Student: The target is a RusA family crossover junction endodeoxyribonuclease from Varibaculum cambriense. Its site is a helical stretch with neighbouring strands and loops.

Target sequence: MRWVDTATMLPLSFTVMGDPVSQGSMKVVRGKPIHQKQAQLVFWRHNILQKALVAARAHEVPVPINEPVALEMRFYMHRHEHTTFEEAATRPDLDKLVRAVNDGLAPIKGYKFLREDSRVIAVNASKEYAKTNRVGDPEGPRVEITVYRFKGNRKKRGERNER

Starting minibinder, 92 residues: DEDDEDDEEEINEVIAQFVAARKEFDNSEEYIDYLADFLELARDFFEEEIASMSDEETAEKTKKYYKRFAKSALKLYAREVRRHRRRRRRRQ

This is the structural model for those sequences.
């Protein structure tokens, strides 16, 4: 995200440990509605929100953030015993992993990190295998998130164009 | 019912993850707040999911799942609150 380097304030970074969970994973198996992982999804979203709020507090960033933001997300996935590729080209889908992060940062009700997910103007996301499957290991399954807040308000727009 | 057993197993797994998460908090007060915030998030999440469902049978199964999950999470929360209160009494 080239324009981010010069248009943004000091970024916020935080890590959420655990097997990443995708949004919208309800499906029917053998005629049964699957709401498996709904508790895991809520747990995952809660941890995303809590880590984001801790990071904001540590850097004295007011929440909910109402400026435009760009996000970087690096997902580190659990490696299954048998995989076709060295890359993490398996489910869950990257777009659904991104959705769960956005929903965690901007829940419809309650306390928020982002005022709303429409504040997100760019996402750079990637998915790879973790170096170890050991839960809680710094090299284990996790997502690493960086939040770039744009400096911009209507009075600073001309300043960005001068760069 | 096989679905009920699968649901209970997954709920227990998540509760175990909450128990394991205790070590990430410096004190019981912060952990109790973390659990309380989770209960609110879980309520809001399931209210939204159920409201979005057009199929009555799916909505009812999801409501039952939430009730089981909420019951287990509330038990953990109540236990941590009682433990915290006992520690304060011993210090007094």
């Amino acid at each position: 995200m080239r324009w981010v380097d010069t248009a943004t304030m000091l970024p916020l970074s935080f890590t959420v440990m655990g097997d990443p969970v995708s949004q919208g994973s309800m499906k029917v198996v053998r005629g049964k509605p699957i709401h498996q992982k709904q508790a895991q999804l809520v747990f995952w979203r809660h941890n995303i929100l809590q880590k984001a709020l801790v990071a904001a507090r540590a850097h004295e960033v007011p929440v909910p953030i109402n400026e435009p933001v760009a996000l970087e997300m690096r997902f580190y996935m659990h490696r299954h015993e048998h995989t076709t590729f060295e890359e993490a080209a398996t489910r869950p889908d990257l777009d659904k992993l991104v959705r769960a992060v956005n929903d965690g940062l901007a829940p419809i009700k309650g306390y928020k990190f982002l005022r709303e997910d429409s504040r997100v103007i760019a996402v750079n996301a990637s998915k790879e295998y973790a170096k170890t499957n050991r839960v809680g290991d710094p090299e284990g399954p996790r997502v690493e998130i960086t939040v770039y807040r744009f400096k911009g308000n209507r009075k600073k727009r001309g300043e960005r164009n001068e760069r | 019912d096989e679905d009920d057993e699968d649901d209970e197993e997954e709920i227990n797994e998540v509760i175990a993850q909450f128990v394991a998460a205790r070590k990430e908090f410096d004190n019981s007060e912060e952990y109790i707040d973390y659990l309380a915030d989770f209960l609110e998030l879980a309520r809001d999440f399931f209210e939204e999911e159920i409201a979005s469902m057009s199929d009555e049978e799916t909505a009812e199964k999801t409501k039952k799942y939430y009730k089981r999950f909420a019951k287990s999470a509330l038990k953990l929360y109540a236990r941590e609150v009682r433990r915290h209160r006992r520690r304060r009494r011993r210090r007094q």

How are swaps judged?

Tutor: Each design is compared with the incumbent, the best so far. All structures and binding effects here are computed, not measured.

Student: Binder Glu2, in helix 1, has no stable target contact. How does p.Glu2Asn change binding?

Tutor: It leaves predicted binding about as is. Asparagine finds no lasting partner either, which probably explains why.

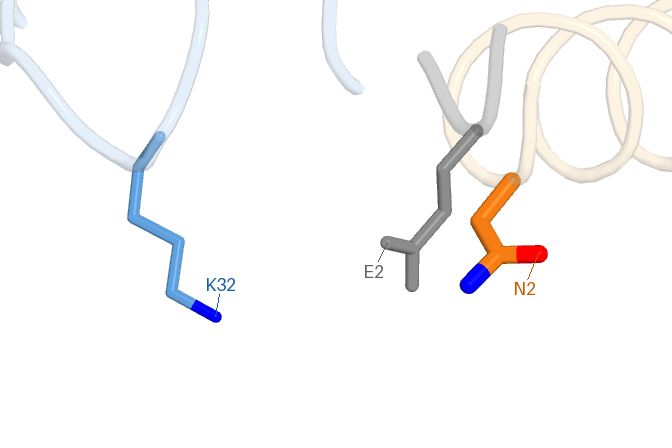
The p.Glu2Asn swap, with the old side chain gray, the new one orange and target Lys32 blue. The close-ups each come from a single predicted structure, whose polar contacts are dashed; the description keeps to bonds found in a majority of the models.

Student: Binder Leu41 in helix 2 rests against target His46, and binder Phe69 in helix 3 against target Ala39. Could p.Leu41Ile with p.Phe69His cost some grip?

Tutor: Yes, the predicted grip loosens greatly, and no reliable bound arrangement emerges. Isoleucine's branching or histidine's polarity may spoil the packing, but neither is isolated.

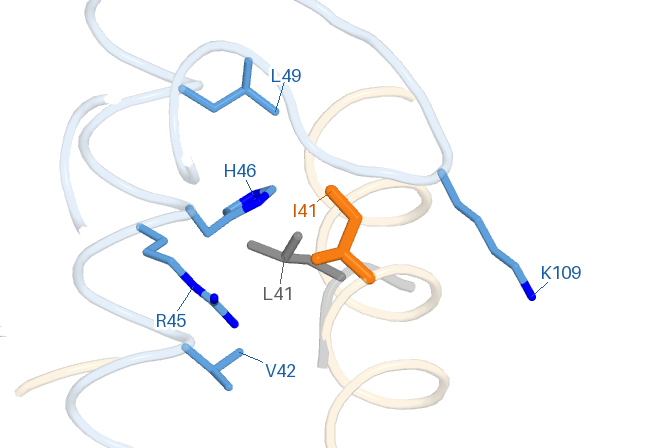
The p.Leu41Ile swap with target Val42, Arg45, His46 and Leu49.

Student: Binder Tyr34, in helix 2, lies against target His46 and Gln50 and hydrogen-bonds to His46 and Asn47. Would p.Tyr34Arg disrupt binding?

Tutor: No, modelled binding looks undisturbed, and the incumbent stays. Arginine only grazes His46, while binder Glu10 gains contact with target Gln40. Tyrosine's contacts seem dispensable here.

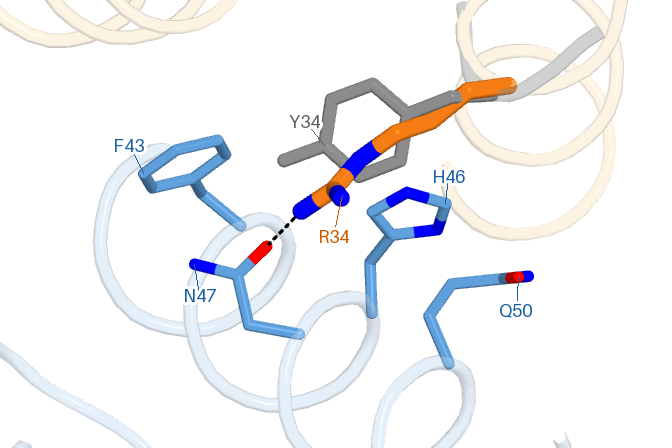
The p.Tyr34Arg swap with target Phe43, His46, Asn47 and Gln50.

Student: Binder Asp7, in helix 1, hydrogen-bonds to target His35. What does p.Asp7Glu do alongside p.Tyr34Asp?

Tutor: The pair severely erodes predicted binding, leaving the binder's placement uncertain. No contacts are available to show which swap is responsible.

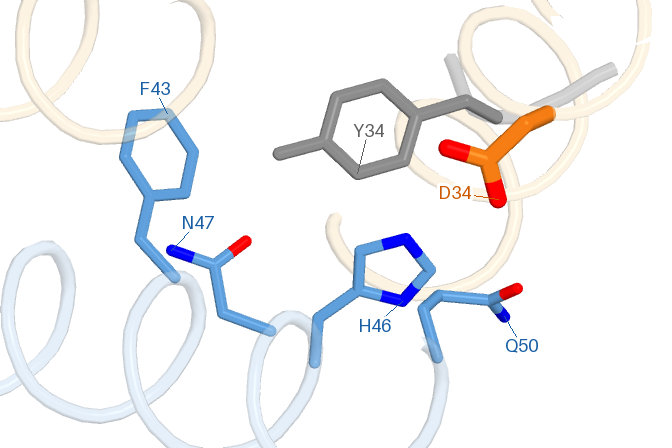
The p.Tyr34Asp swap with target Phe43, His46, Asn47 and Gln50.

Student: Binder Glu10, in helix 1, hydrogen-bonds to target Lys37's backbone. Could p.Glu10Arg, with p.Leu41Met beside target His46, weaken the hold?

Tutor: Yes, the computed hold is far weaker, with no dependable pose. Arginine cannot accept hydrogen bonds as glutamate does, a possible cause, though methionine may contribute.

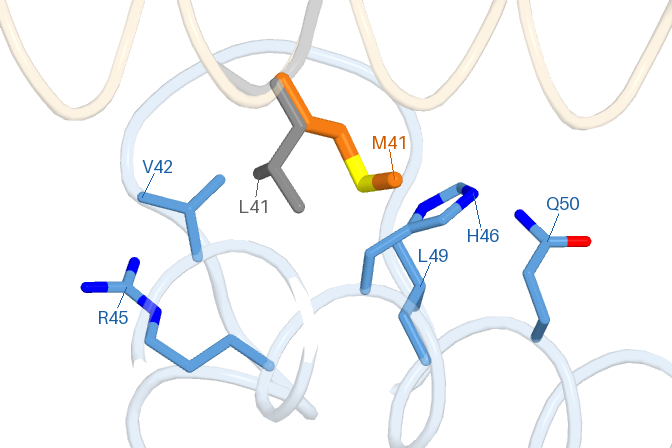
The p.Leu41Met swap, overlaid on the earlier pose, with target Val42, Arg45 and His46.

Student: Binder Glu47, in helix 2, forms a salt bridge with target Lys109. Would p.Glu47Pro with p.Glu10Ala disrupt binding?

Tutor: Yes, predicted binding is badly disrupted, and no convincing complex forms. Both carboxylates disappear and proline can distort a helix, so several causes are plausible.

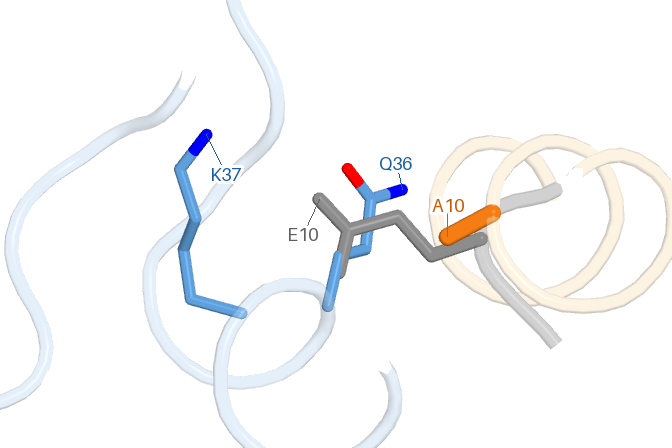
The p.Glu10Ala swap with target Gln36 and Lys37.

Student: Explain briefly how p.Leu41Phe, replacing the leucine against target His46, changes binding.

Tutor: It greatly boosts predicted binding, and this design becomes the incumbent. The ring reaches target Val42, Arg45, His46, Leu49 and Pro107, apparently filling space that leucine leaves open. Binder Glu10 and Phe69 gain contact with target Gln40 and Val42 respectively, while binder Tyr34 loses its backbone hydrogen bond to His46.

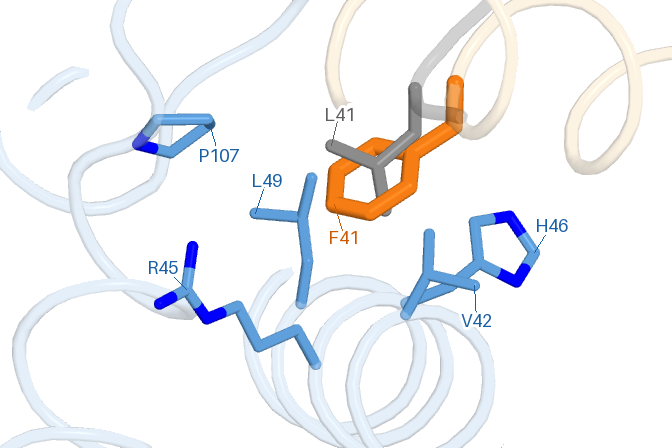
The p.Leu41Phe swap with target Val42, Arg45, His46, Leu49 and Pro107.

Student: Binder Glu10 now hydrogen-bonds to the backbone of target Gln38, Ala39 and Gln40. Binder Phe38, in helix 2, meets target Val42, Phe43 and His46. Could p.Glu10Tyr with p.Phe38Met cost some grip?

Tutor: Yes, the modelled grip loosens sharply, without a trustworthy pose. Glutamate probably caps the start of the target helix, a job ill suited to tyrosine, but losing the Phe38 ring may matter too.

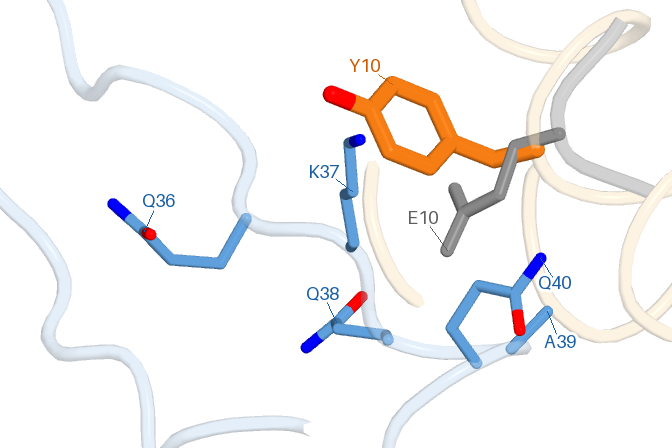
The p.Glu10Tyr swap, overlaid on the earlier pose, with target Gln36 through Gln40.

Student: Binder Phe45, in helix 2, covers target Leu41, Val42 and Arg45, while binder Phe69 touches target Ala39 and Val42. Would p.Phe45Ala with p.Phe69Trp disrupt binding?

Tutor: Yes, predicted binding suffers heavily. Alanine reaches only Val42, and tryptophan makes no persistent contact. Binder Glu10 loses some backbone bonds, although binder Asp7 gains bonds to target His35 and Gln36. Lost hydrophobic packing at either swapped position could be responsible.

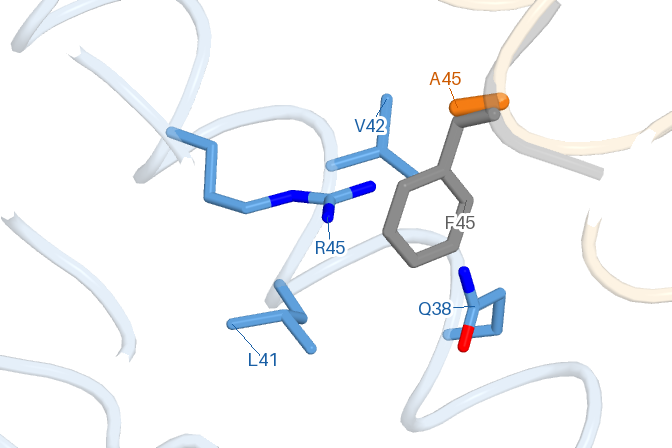
The p.Phe45Ala swap with target Gln38, Leu41, Val42 and Arg45.

Student: Binder Tyr34 currently touches target His46 and hydrogen-bonds to Asn47. How does p.Tyr34Phe change binding?

Tutor: It erodes computed binding. Phenylalanine contacts target His46 and Gln50 without the Asn47 bond. Yet arginine drops that bond harmlessly in the starting design, so the contacts don't fully explain this.

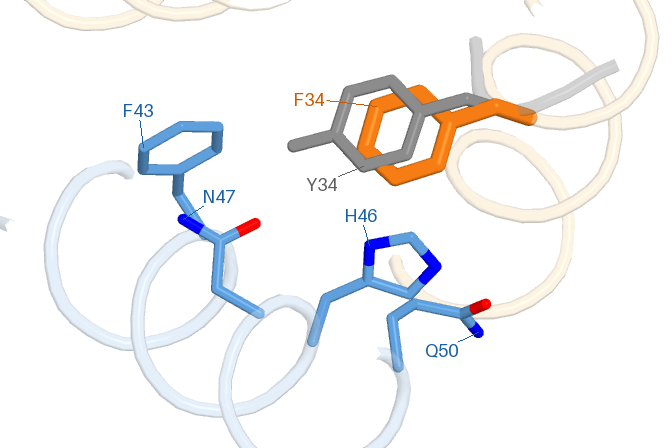
The p.Tyr34Phe swap with target Phe43, His46, Asn47 and Gln50.

Student: Binder Glu48, in helix 2, touches target Ile108. Binder Tyr65, in helix 3, lies against target His35, Gln38 and Ala39, hydrogen-bonding to Ala39's backbone. Could p.Glu48Trp with p.Tyr65Ser loosen the grip?

Tutor: Yes, the expected grip is much looser. Tryptophan keeps the Ile108 contact, but serine has no stable partner. That suggests the ring at 65 is missed, without clearing tryptophan.

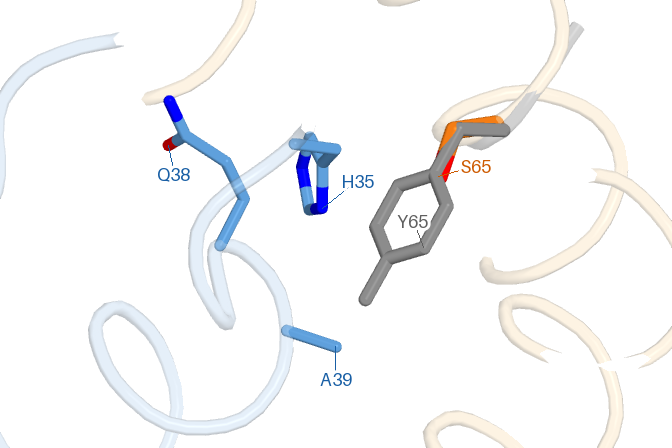
The p.Tyr65Ser swap with target His35, Gln38 and Ala39.

Student: Binder Phe18, in helix 1, leans on target Phe43. Would p.Phe18Tyr disrupt binding when paired with p.Tyr34Met, beside target His46 and Asn47?

Tutor: Yes, modelled binding falls steeply. Tyr18 keeps Phe43 and adds a hydrogen bond to His46, while Met34 touches only His46. The binder shifts, its Phe38 leaving target Phe43 and its Phe46 meeting target Val42. That rearrangement may outweigh the new bond.

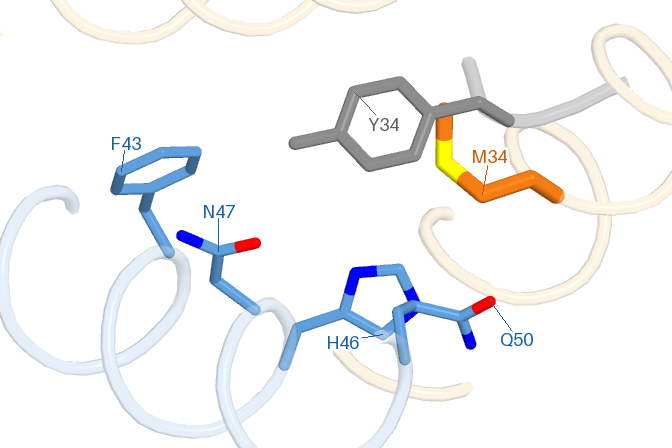
The p.Tyr34Met swap with target Phe43, His46, Asn47 and Gln50.

Student: How does binding change with p.Phe18Met, against target Phe43, plus p.Tyr65Phe, against target His35, Gln38 and Ala39?

Tutor: The pair boosts predicted binding and joins Phe41 in the new incumbent. Met18 keeps Phe43, while Phe65 retains only the Ala39 packing, without the hydrogen bond. The contacts don't explain the gain, and neither swap can take sole credit.

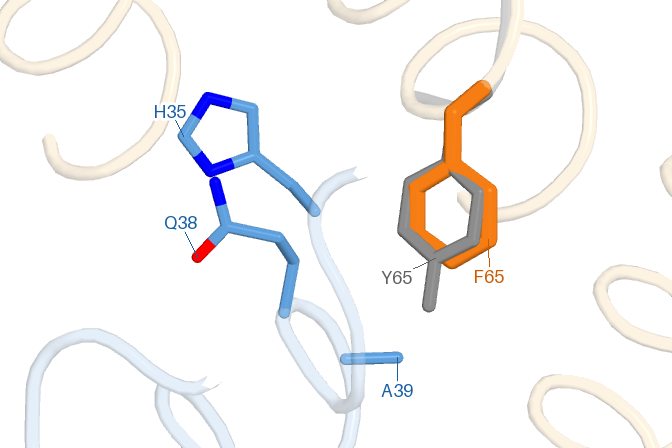
The p.Tyr65Phe swap with target His35, Gln38 and Ala39.

Student: In this incumbent, binder Tyr34 touches target His46 and Gln50 and bonds to Asn47. Could p.Tyr34Phe cost grip here?

Tutor: No, the predicted grip stays about as before, so the incumbent stands. The ring meets target Phe43, His46 and Gln50, while binder Phe69 loses target Val42. The added Phe43 contact may help explain why the same swap fares differently in this background.

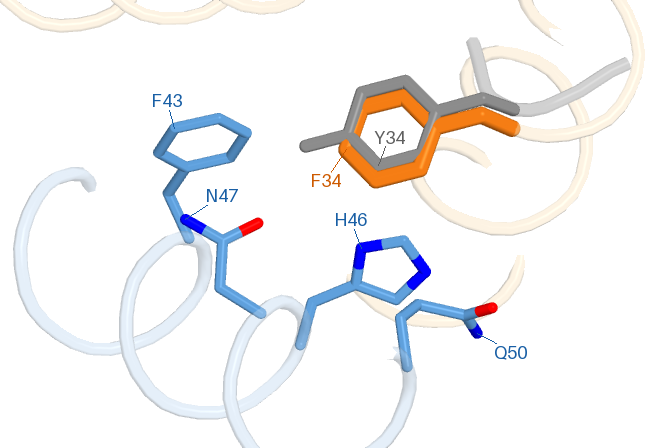
The p.Tyr34Phe swap with target Phe43, His46, Asn47 and Gln50.

Student: Binder Asp3, in helix 1, brushes target Val29, and binder Asp44, in helix 2, meets target Lys109. Would p.Asp3Val with p.Asp44Tyr disrupt binding?

Tutor: No, computed binding looks undisturbed, and neither swap is kept. Val3 skims target Ile34, and Tyr44 reaches target Ile108, Lys109 and Tyr111. Binder Asp37 also bonds to Tyr111, while binder Phe69 loses target Val42. Extra contact with this loop seems to bring little net benefit.

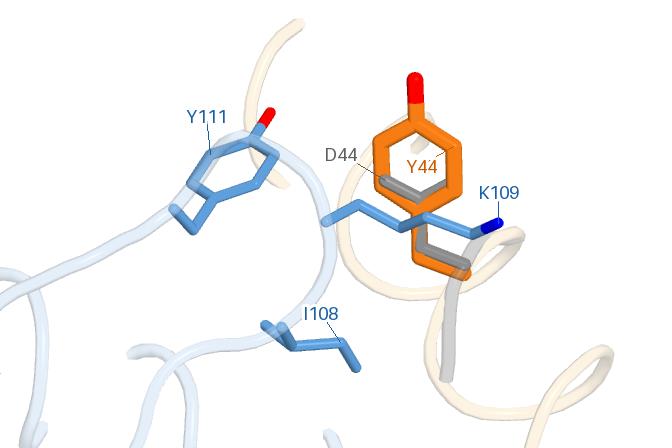
The p.Asp44Tyr swap with target Ile108, Lys109 and Tyr111.

Student: Binder Phe41 contacts target Val42, Arg45, His46, Leu49 and Pro107. What does p.Phe41Leu do to binding?

Tutor: It erodes predicted binding. Leucine holds only Val42 and His46. Gains elsewhere, including binder Tyr34's restored backbone bond to His46, apparently cannot replace the ring's reach.

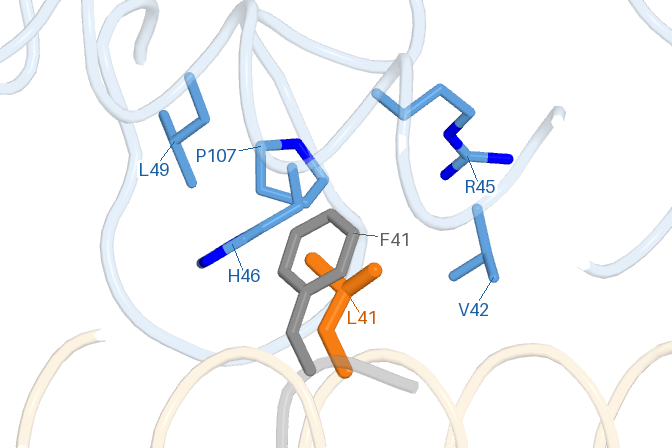
The p.Phe41Leu swap with target Val42, Arg45, His46, Leu49 and Pro107.

Student: Which design is best overall?

Tutor: The one carrying p.Phe18Met, p.Leu41Phe and p.Tyr65Phe. It is predicted to bind far better than the start, with a confidently modelled interface.

Final sequence: DEDDEDDEEEINEVIAQMVAARKEFDNSEEYIDYLADFLEFARDFFEEEIASMSDEETAEKTKKFYKRFAKSALKLYAREVRRHRRRRRRRQ

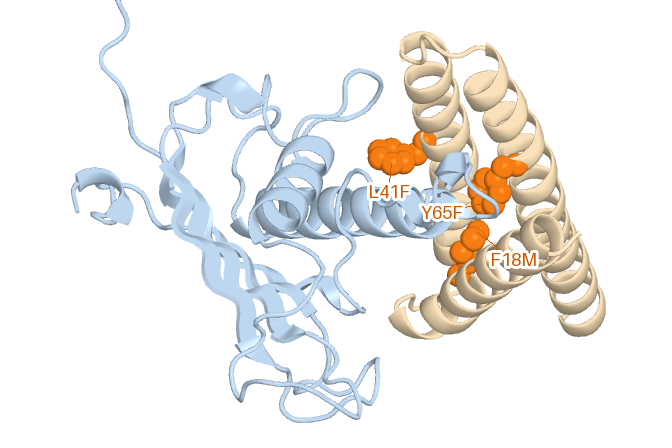
The final complex, with the target pale blue, the binder pale orange and side chains that differ from the start as orange spheres.

Student: What does this target want from a binder?

Tutor: The predictions favor hydrophobic packing along target Ala39, Val42, Phe43, His46 and Leu49. The clearest preference is phenylalanine at binder position 41, supported by single swaps in both directions. Around it, the favored binder keeps Val14, Phe38, Phe45 and Phe69, and pairs Met18 with Phe65. Its Glu10 bonds to the backbone at the target helix's start, and its Glu24 and Glu57 form salt bridges with target Lys51 and Lys32. Binder position 34 tolerates some alternatives, depending on background, but none tried beats tyrosine.

The predictions disfavor replacing binder Glu10, removing the rings at 38, 45 or 65, changing Phe69, or putting proline in helix 2, though each of these warnings rests on paired swaps.